The target is an FMN-binding flavin reductase domain protein from Treponema; the sequence shown may be a single domain of it.

Target sequence: MAFTENFTEVALEKAYELLSGAKTIMVCTKGAKDGQYNVTPYGWFTTYDYEPVSKMLFVSDPSHQAAANVLRTKEFAVCVPKDEDDPLIAQAGSVSSPDADKFALFSIKGERATKIDAKVIPGMSRAIIEFKLARVVEEGSVKIFMGEAVAAWKKA

The starting binder, an 81-residue minibinder: DEEDEFSDDYDDFLEIMERRLKKKGINLPKLSERRRKIVENVIEKLFENFLYNSPLDNESFQKLVKIVVLIIEAVVEELQQ

The two are predicted to dock like this:
């Protein structure tokens, strides 16, 4: 049974509305090894386009596993927390390891994304958006990942 | 050689950004209304994130200005496609 049974699909040009009011997002990516999946919280993000599809960016430390994963796979999913104080946010942010599977490490109930290869966390999410990478901007201290929505889901 | 000091006022930050972006060939007032609104919303959101999450000193502020210029350059290029 897919998580989408408890979510309503949102048009891609409206997906940016799902990020409204969020202080933290959870970026979900496929790790380098078979079955390895990662989730990392980010506070530095914004939408930057709305038609024909929503686009967003987030700013990452170059050393985060998520940064390496997005560069390799060209895709990422975003979970928008129902609760900005969800303890999973701090827990996911407490480990920085290039080869950890955070879903296994913290026994996170993850489910497959619909269009990309990632695990998402429907139980903590009011919205889930799947992105393909459009562009990376690199400056020595940060990497900026710019993505285009390919699927968008709002908790029913 | 630019000497932009920290300010917690969005209008001051926007003036700094307009000046820096103009030097990069991006004239915010001359963008289409759609593109200008997008760019200004990005600038505002990143400034709000800075005020909420960062040390409020000149060094951190200069890093913010540099990063936001890079982001807006990329955003403007993406909006032209």
């Amino acid at each position: 049974m897919a998580f989408t049974e408890n979510f309503t699909e949102v048009a891609l040009e409206k997906a940016y509305e799902l990020l409204s009011g969020a202080k933290t997002i959870m970026v979900c990516t496929k790790g380098a090894k078979d079955g390895q999946y990662n989730v990392t919280p980010y506070g530095w993000f914004t939408t930057y386009d709305y038609e024909p599809v929503s686009k967003m960016l987030f700013v990452s430390d170059p050393s985060h596993q998520a940064a390496a994963n997005v560069l390799r796979t060209k895709e990422f999913a975003v979970c928008v927390p129902k609760d900005e104080d969800d303890p999973l946010i701090a827990q996911a942010g407490s480990v920085s390891s290039p080869d950890a599977d955070k879903f296994a490490l913290f026994s996170i109930k993850g489910e497959r994304a619909t269009k990309i290869d990632a695990k998402v966390i429907p139980g903590m999410s009011r919205a889930i958006i799947e992105f393909k990478l459009a562009r990376v901007v690199e400056e020595g201290s940060v990497k900026i990942f710019m993505g285009e929505a390919v699927a968008a889901w709002k908790k029913a | 050689d630019e000497e932009d000091e920290f300010s917690d006022d969005y209008d001051d930050f926007l003036e700094i950004m307009e000046r820096r972006l103009k030097k990069k060939g991006i004239n915010l007032p001359k963008l289409s209304e759609r593109r200008r609104k997008i760019v200004e919303n990005v600038i505002e959101k990143l400034f709000e994130n800075f005020l909420y999450n960062s040390p409020l000193d000149n060094e951190s502020f200069q890093k913010l200005v540099k990063i936001v210029v890079l982001i807006i350059e990329a955003v403007v290029e993406e909006l032209q496609q």

The site is mostly strand. It includes the target's Trp44 to Asp49, Leu57, Val59, Arg135, Glu139, Val142, Ile144 and Met146, with loops alongside. The binder meets it with helices 2 and 3. All structures here are computed, so read every effect on binding as a prediction rather than a measurement. Mutations are always in the binder, and each variant is built on and compared with the running best, initially the starting design.

Problem: What consequence does p.Ile38Val + p.Ala74Gly have for binding?

Solution: Predicted binding becomes much weaker. Val38 still rests on target Tyr48, but Gly74 hardly reaches target Arg135 and Met146, which alanine lay against. Glycine removes a methyl group and tends to destabilise helices, a plausible cause, although the smaller residue at 38 may contribute. The starting design stays.

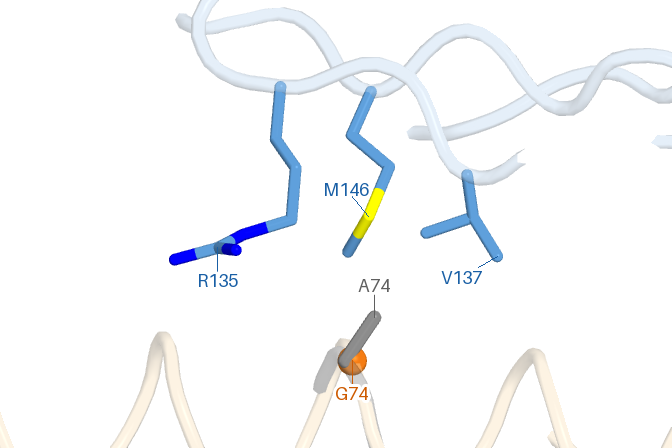
Close-up of p.Ala74Gly near target Arg135, Val137 and Met146, with the old side chain gray, the new one orange and target residues blue. In every panel, a dashed line is a polar contact in that particular model; the text follows the consensus of the predictions, so the two can differ.

Problem: Does p.Phe50Met + p.Glu78Met disrupt association with the target?

Solution: No, predicted association is essentially unaffected. Met50 loses phenylalanine's contact with target Trp44. Met78 gives up a salt bridge to target Arg135, but escapes the like charge of target Glu148 and reaches target Met146. Gains and losses may cancel, and neither mutation is kept.

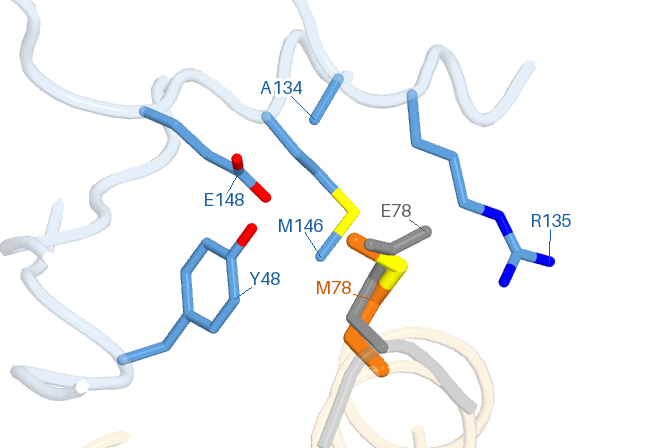
p.Glu78Met beside target Tyr48, Arg135, Met146 and Glu148.

Problem: Is p.Ile38Leu + p.Leu46Val + p.Asn53Lys a help, a hindrance, or neither?

Solution: A large hindrance, the prediction says. Leu38 retains target Tyr48, while positions 46 and 53 lose their faint contact with the strand around target Trp44. Binder Asn49 also loses its hydrogen bond to the backbone of target Gly43. That end of helix 2 may be loosening, but no single mutation can be blamed. The variant is dropped.

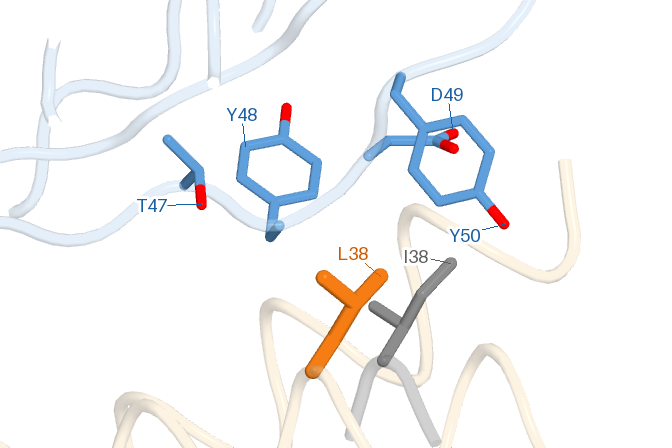
p.Ile38Leu beside target Tyr48, Asp49 and Tyr50.

Problem: If we make p.Ile71Leu + p.Ala74Met + p.Leu79Glu, do we lose affinity?

Solution: Yes, predicted affinity falls. Leu71 keeps target Leu57 and Ile144, and Met74 adds target Val137, but binder Glu77 loses its salt bridge to target Arg135. Glu79 no longer contacts target Asp49 as leucine did. Crowding by methionine or repulsion between the two acids could be responsible. The starting design remains the running best.

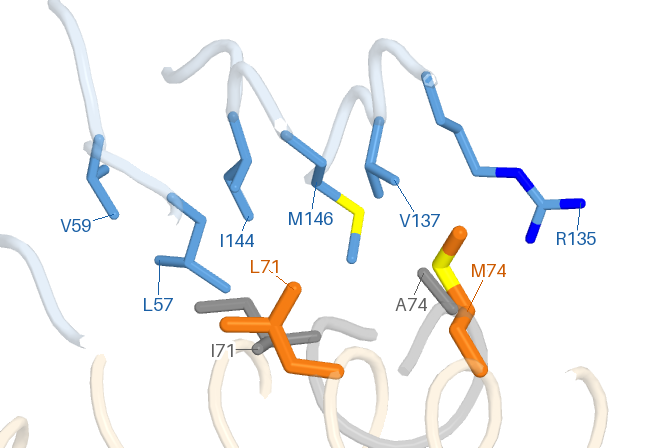
p.Ala74Met + p.Ile71Leu among target Leu57, Arg135, Val137, Ile144 and Met146.

Problem: Comment on whether p.Val42Asn + p.Lys66Leu favours or disfavours binding.

Solution: It strongly disfavours modelled binding. Asn42 gains a hydrogen bond to target Thr46 but loses valine's contact with target Tyr48. Leu66 forfeits lysine's salt bridge to target Glu139. One new hydrogen bond apparently cannot pay for the lost nonpolar contact and charge pairing, so both are discarded.

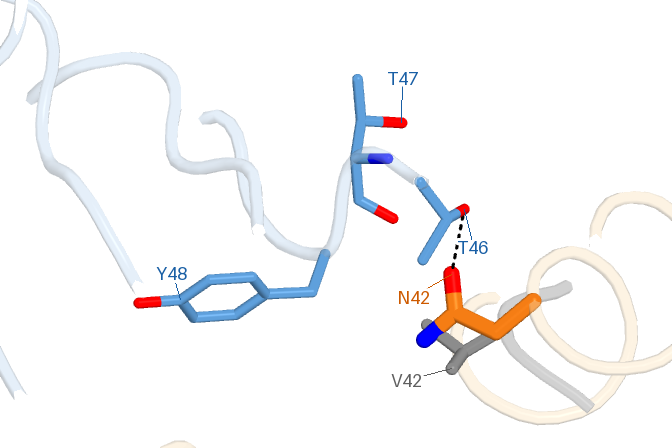
p.Val42Asn beside target Thr46, Thr47 and Tyr48.

Problem: What does p.Glu2Asp + p.Gln80Lys do to binding?

Solution: Next to nothing, as computed. Neither position, one in the opening loop and one at the end of helix 3, holds onto the target before or after. The salt bridge from binder Glu77 to target Arg135 disappears at no evident cost. The running best is unchanged.

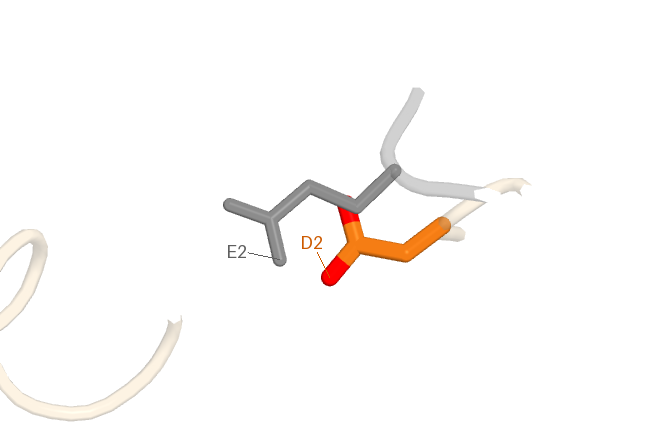
p.Glu2Asp, with no target residue near enough to draw.

Problem: Does p.Arg35Glu + p.Asn49Ser disrupt association?

Solution: No, association is predicted to be promoted. Position 35 has no lasting target contact either way, and Ser49 preserves asparagine's contacts with target Trp44 and the Gly43 backbone. The differences appear on helix 3: binder Ile67 reaches target Trp44, while binder Glu78 gains a hydrogen bond to target Tyr48 and a salt bridge to target Lys55. The smaller serine may let the helices settle differently, though the charge reversal could also matter. This becomes the running best.

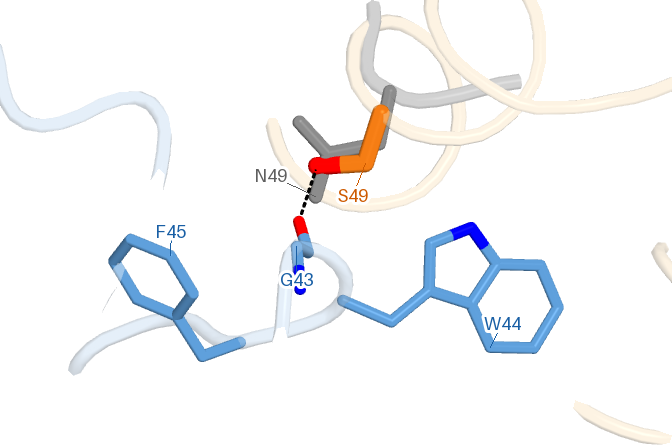
p.Asn49Ser beside target Gly43, Trp44 and Phe45.

Problem: What is your verdict on p.Phe50Ile + p.Leu64Met: help, hindrance, or neither?

Solution: Neither, really, according to the prediction. Both new side chains lie against target Trp44, as the old ones did, suggesting that this ring accepts various hydrophobic neighbours. Binder Glu78 loses its newly gained polar contacts without an evident penalty. Neither mutation is carried forward.

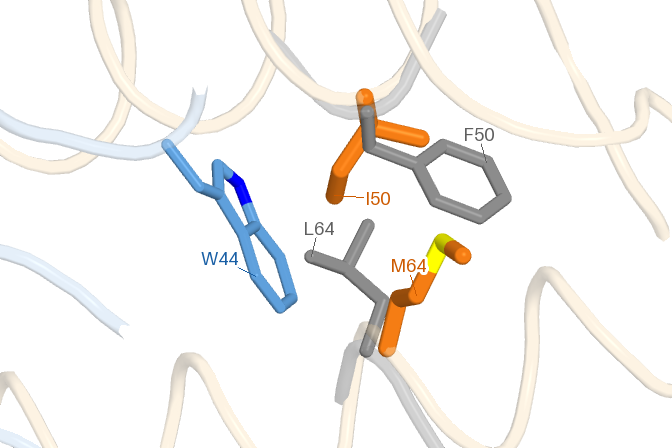
p.Phe50Ile + p.Leu64Met around target Trp44.

Problem: Do we lose affinity with p.Arg34Gln + p.Ile67Lys + p.Leu70His?

Solution: Yes, predicted affinity falls steeply, and the binder's placement is too uncertain to assign new contacts. Previously, Arg34 paired with target Asp49, Ile67 lay against target Trp44 and Val142, and Leu70 touched target Glu139. Putting a charge in the hydrophobic position 67 is a likely culprit, but it is not tested alone. The running best stands.

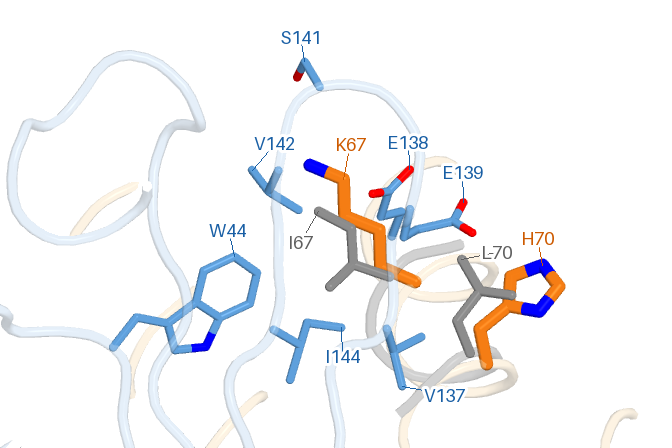
p.Ile67Lys + p.Leu70His near target Trp44, Glu139, Val142 and Ile144.

Problem: Comment on whether p.Leu46Phe + p.Ile71Val + p.Glu78Asp favours binding.

Solution: It favours predicted binding. Leu46 reached only target Thr46, whereas Phe46 spreads across target Trp44, Phe45, Thr46, Leu57 and Val59, apparently covering an underused hydrophobic patch. Val71 keeps target Leu57 and Ile144 and may leave room for the ring. Asp78 retains glutamate's bonds to target Tyr48, Lys55 and Arg135, despite nearing the like charge of target Asp49. All three enter the running best.

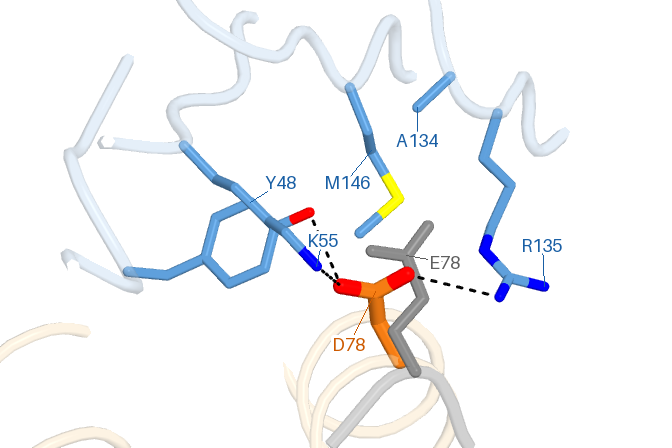
p.Glu78Asp among target Tyr48, Lys55 and Arg135.

Problem: What consequence does p.Tyr52Arg + p.Glu77Gln have for binding?

Solution: Little or none; modelled binding is about the same. Arg52 lies along target Lys23 as tyrosine did, and Gln77 replaces the salt bridge to target Arg135 with a hydrogen bond. A negative charge at 77 therefore seems dispensable. The mutations are not retained.

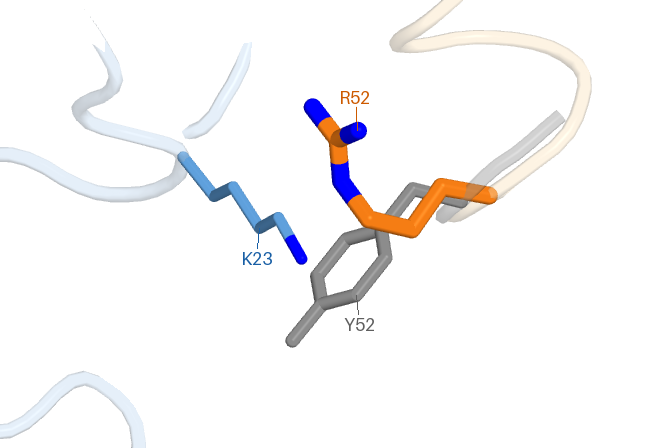
p.Tyr52Arg next to target Lys23.

Problem: Does p.Ser54Trp + p.Leu70Ala + p.Glu77Asp disrupt association?

Solution: Yes, predicted association is disrupted. Trp54, in a loop, leans on target Trp44, which serine only grazed, while binder Ser49 loses that contact. Ala70 still touches target Glu139, and Asp77 still pairs with target Arg135. The contacts offer no clear explanation, though alanine covers less surface than leucine. The variant is set aside.

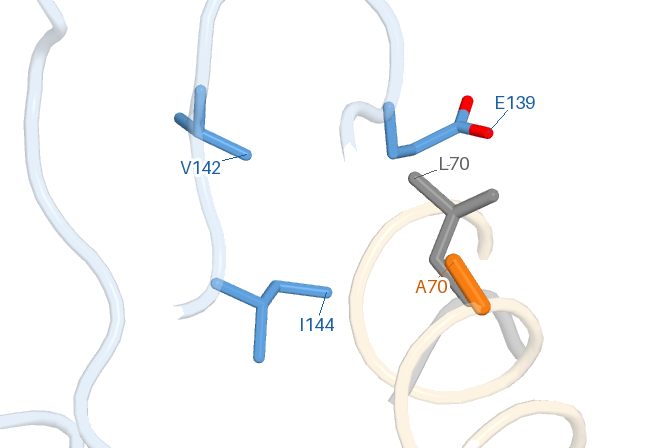
p.Leu70Ala near target Glu139, Val142 and Ile144.

Problem: Would you call p.Phe46Thr + p.Glu77Val a help, a hindrance, or neither?

Solution: A major hindrance to computed binding. Threonine at 46 loses the whole patch that phenylalanine covered, from target Trp44 to Val59, and Val77 scarcely reaches target Arg135. Since the salt bridge from 77 has been lost harmlessly before, the missing ring is the likelier cause. The running best keeps Phe46 and Glu77.

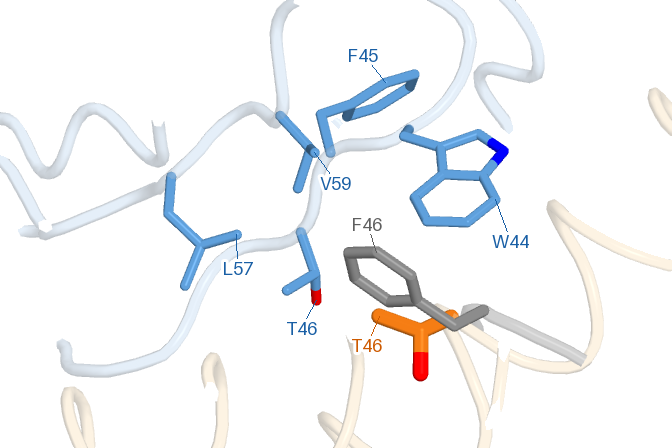
p.Phe46Thr over target Trp44, Phe45, Thr46, Leu57 and Val59.

Problem: If we make p.Asn53His + p.Leu70Arg, do we lose affinity?

Solution: No, we are predicted to gain it. Asn53 only brushed target Gly43; His53 rests against it and hydrogen-bonds to the backbone of target Lys23. Arg70 extends beyond target Glu139 to Val137 and Ile144, and hydrogen-bonds to the backbone of target Glu138. Its long chain and polar tip seem to suit this mixed surface, despite the nearby positive charge of target Arg135. Either mutation may drive the gain, and both join the running best.

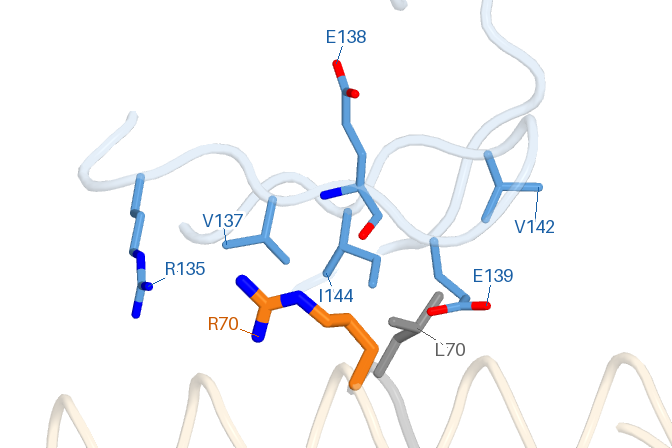
p.Leu70Arg among target Arg135, Val137, Glu138, Glu139 and Ile144.

Problem: Comment on whether p.Ile26Leu + p.Lys66Arg favours or disfavours binding.

Solution: It does neither in the model. Position 26 sits in a loop off the interface, and Arg66 lies against target Glu139 just as lysine did. Both swaps preserve the chemistry, which fits the outcome. Neither is adopted.

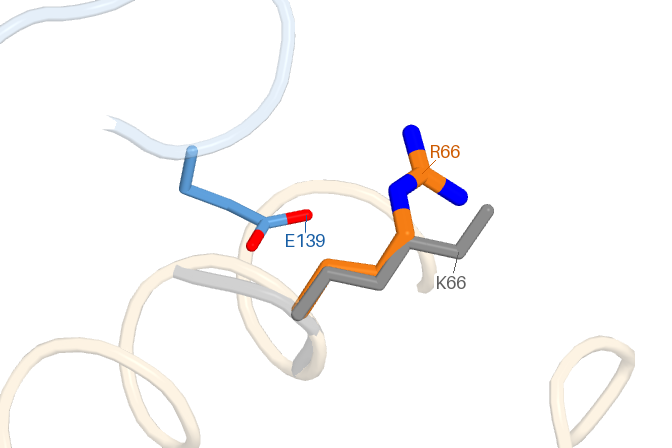
p.Lys66Arg beside target Glu139.

Problem: How does p.Phe46Leu + p.Ser49Asn + p.Arg70Ala affect binding?

Solution: Binding is expected to become weaker. Leu46 retreats to target Thr46 alone, and Ala70 keeps only target Glu139. Asn49 adds a hydrogen bond to the backbone of target Phe45 and touches target Trp44, apparently too little to compensate. The result fits a role for long reach at 46 and 70 without separating them. The running best holds.

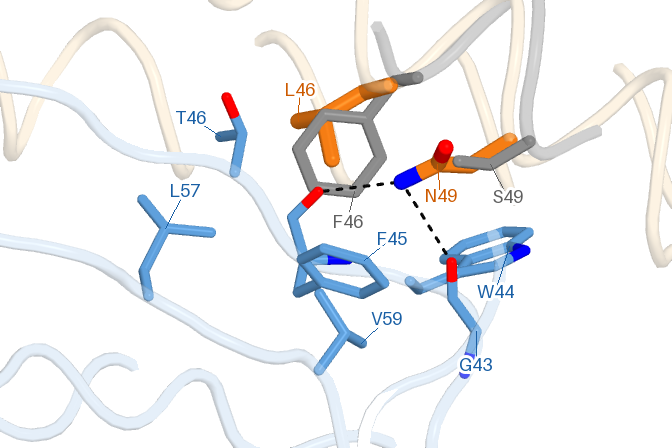
p.Phe46Leu + p.Ser49Asn near target Gly43, Trp44, Phe45, Thr46, Leu57 and Val59.

Problem: Does p.Ile38His + p.Ser49Asp + p.His53Tyr disrupt association?

Solution: Yes, modelled association suffers. His38 adds a hydrogen bond to the backbone of target Tyr48 and reaches target Asp49 and Tyr50, while Tyr53 preserves histidine's contacts. Asp49 in the binder, however, loses serine's hydrogen bond to the backbone of target Gly43, perhaps because a carboxylate cannot donate one. Binder Ile67 and Arg70 also lose contacts. The variant is not kept.

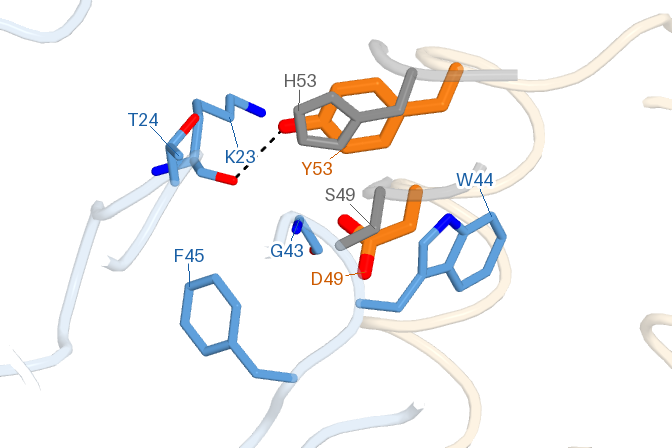
p.His53Tyr + p.Ser49Asp near target Lys23, Gly43, Trp44 and Phe45.

The overall best carries p.Arg35Glu + p.Leu46Phe + p.Asn49Ser + p.Asn53His + p.Leu70Arg + p.Ile71Val + p.Glu78Asp. It is predicted to bind far better than the starting design, and its modelled interface is confident.

Final sequence: DEEDEFSDDYDDFLEIMERRLKKKGINLPKLSERERKIVENVIEKFFESFLYHSPLDNESFQKLVKIVVRVIEAVVEDLQQ

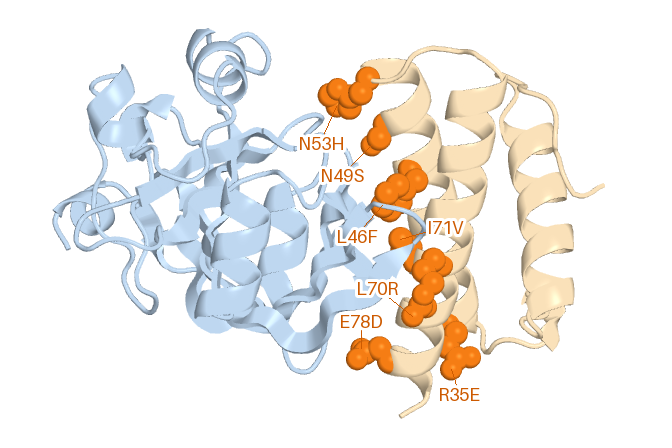
The whole final complex, with the target pale blue, the binder pale orange and side chains that differ from the start as orange spheres.

Every variant combines mutations, so preferences at single positions are inferences. The predictions favour a hydrophobic centre: an aromatic ring at binder position 46 over target Trp44, Leu57 and Val59, supported by binder Ile67 and Val71. They also favour keeping binder Ile38 against target Tyr48, Val42 against target Thr46, and a small alanine at 74 against target Met146.

Around this centre, they favour side chains that hydrogen-bond to the target's backbone: serine at binder position 49, histidine at 53 and arginine at 70. The best design also sets binder Arg34 against target Asp49, Lys66 against target Glu139, and Asp78 against target Lys55. Binder positions 50, 52, 64, 77 and 78 appear more forgiving.

The changes to avoid, on these predictions, are shrinking binder position 46 or 70, putting glycine or a bulky residue at 74, making 42 or 67 polar, and placing an acid at 49 or 79. Extra hydrogen bonds are not predicted to help when they come at the expense of the hydrophobic centre.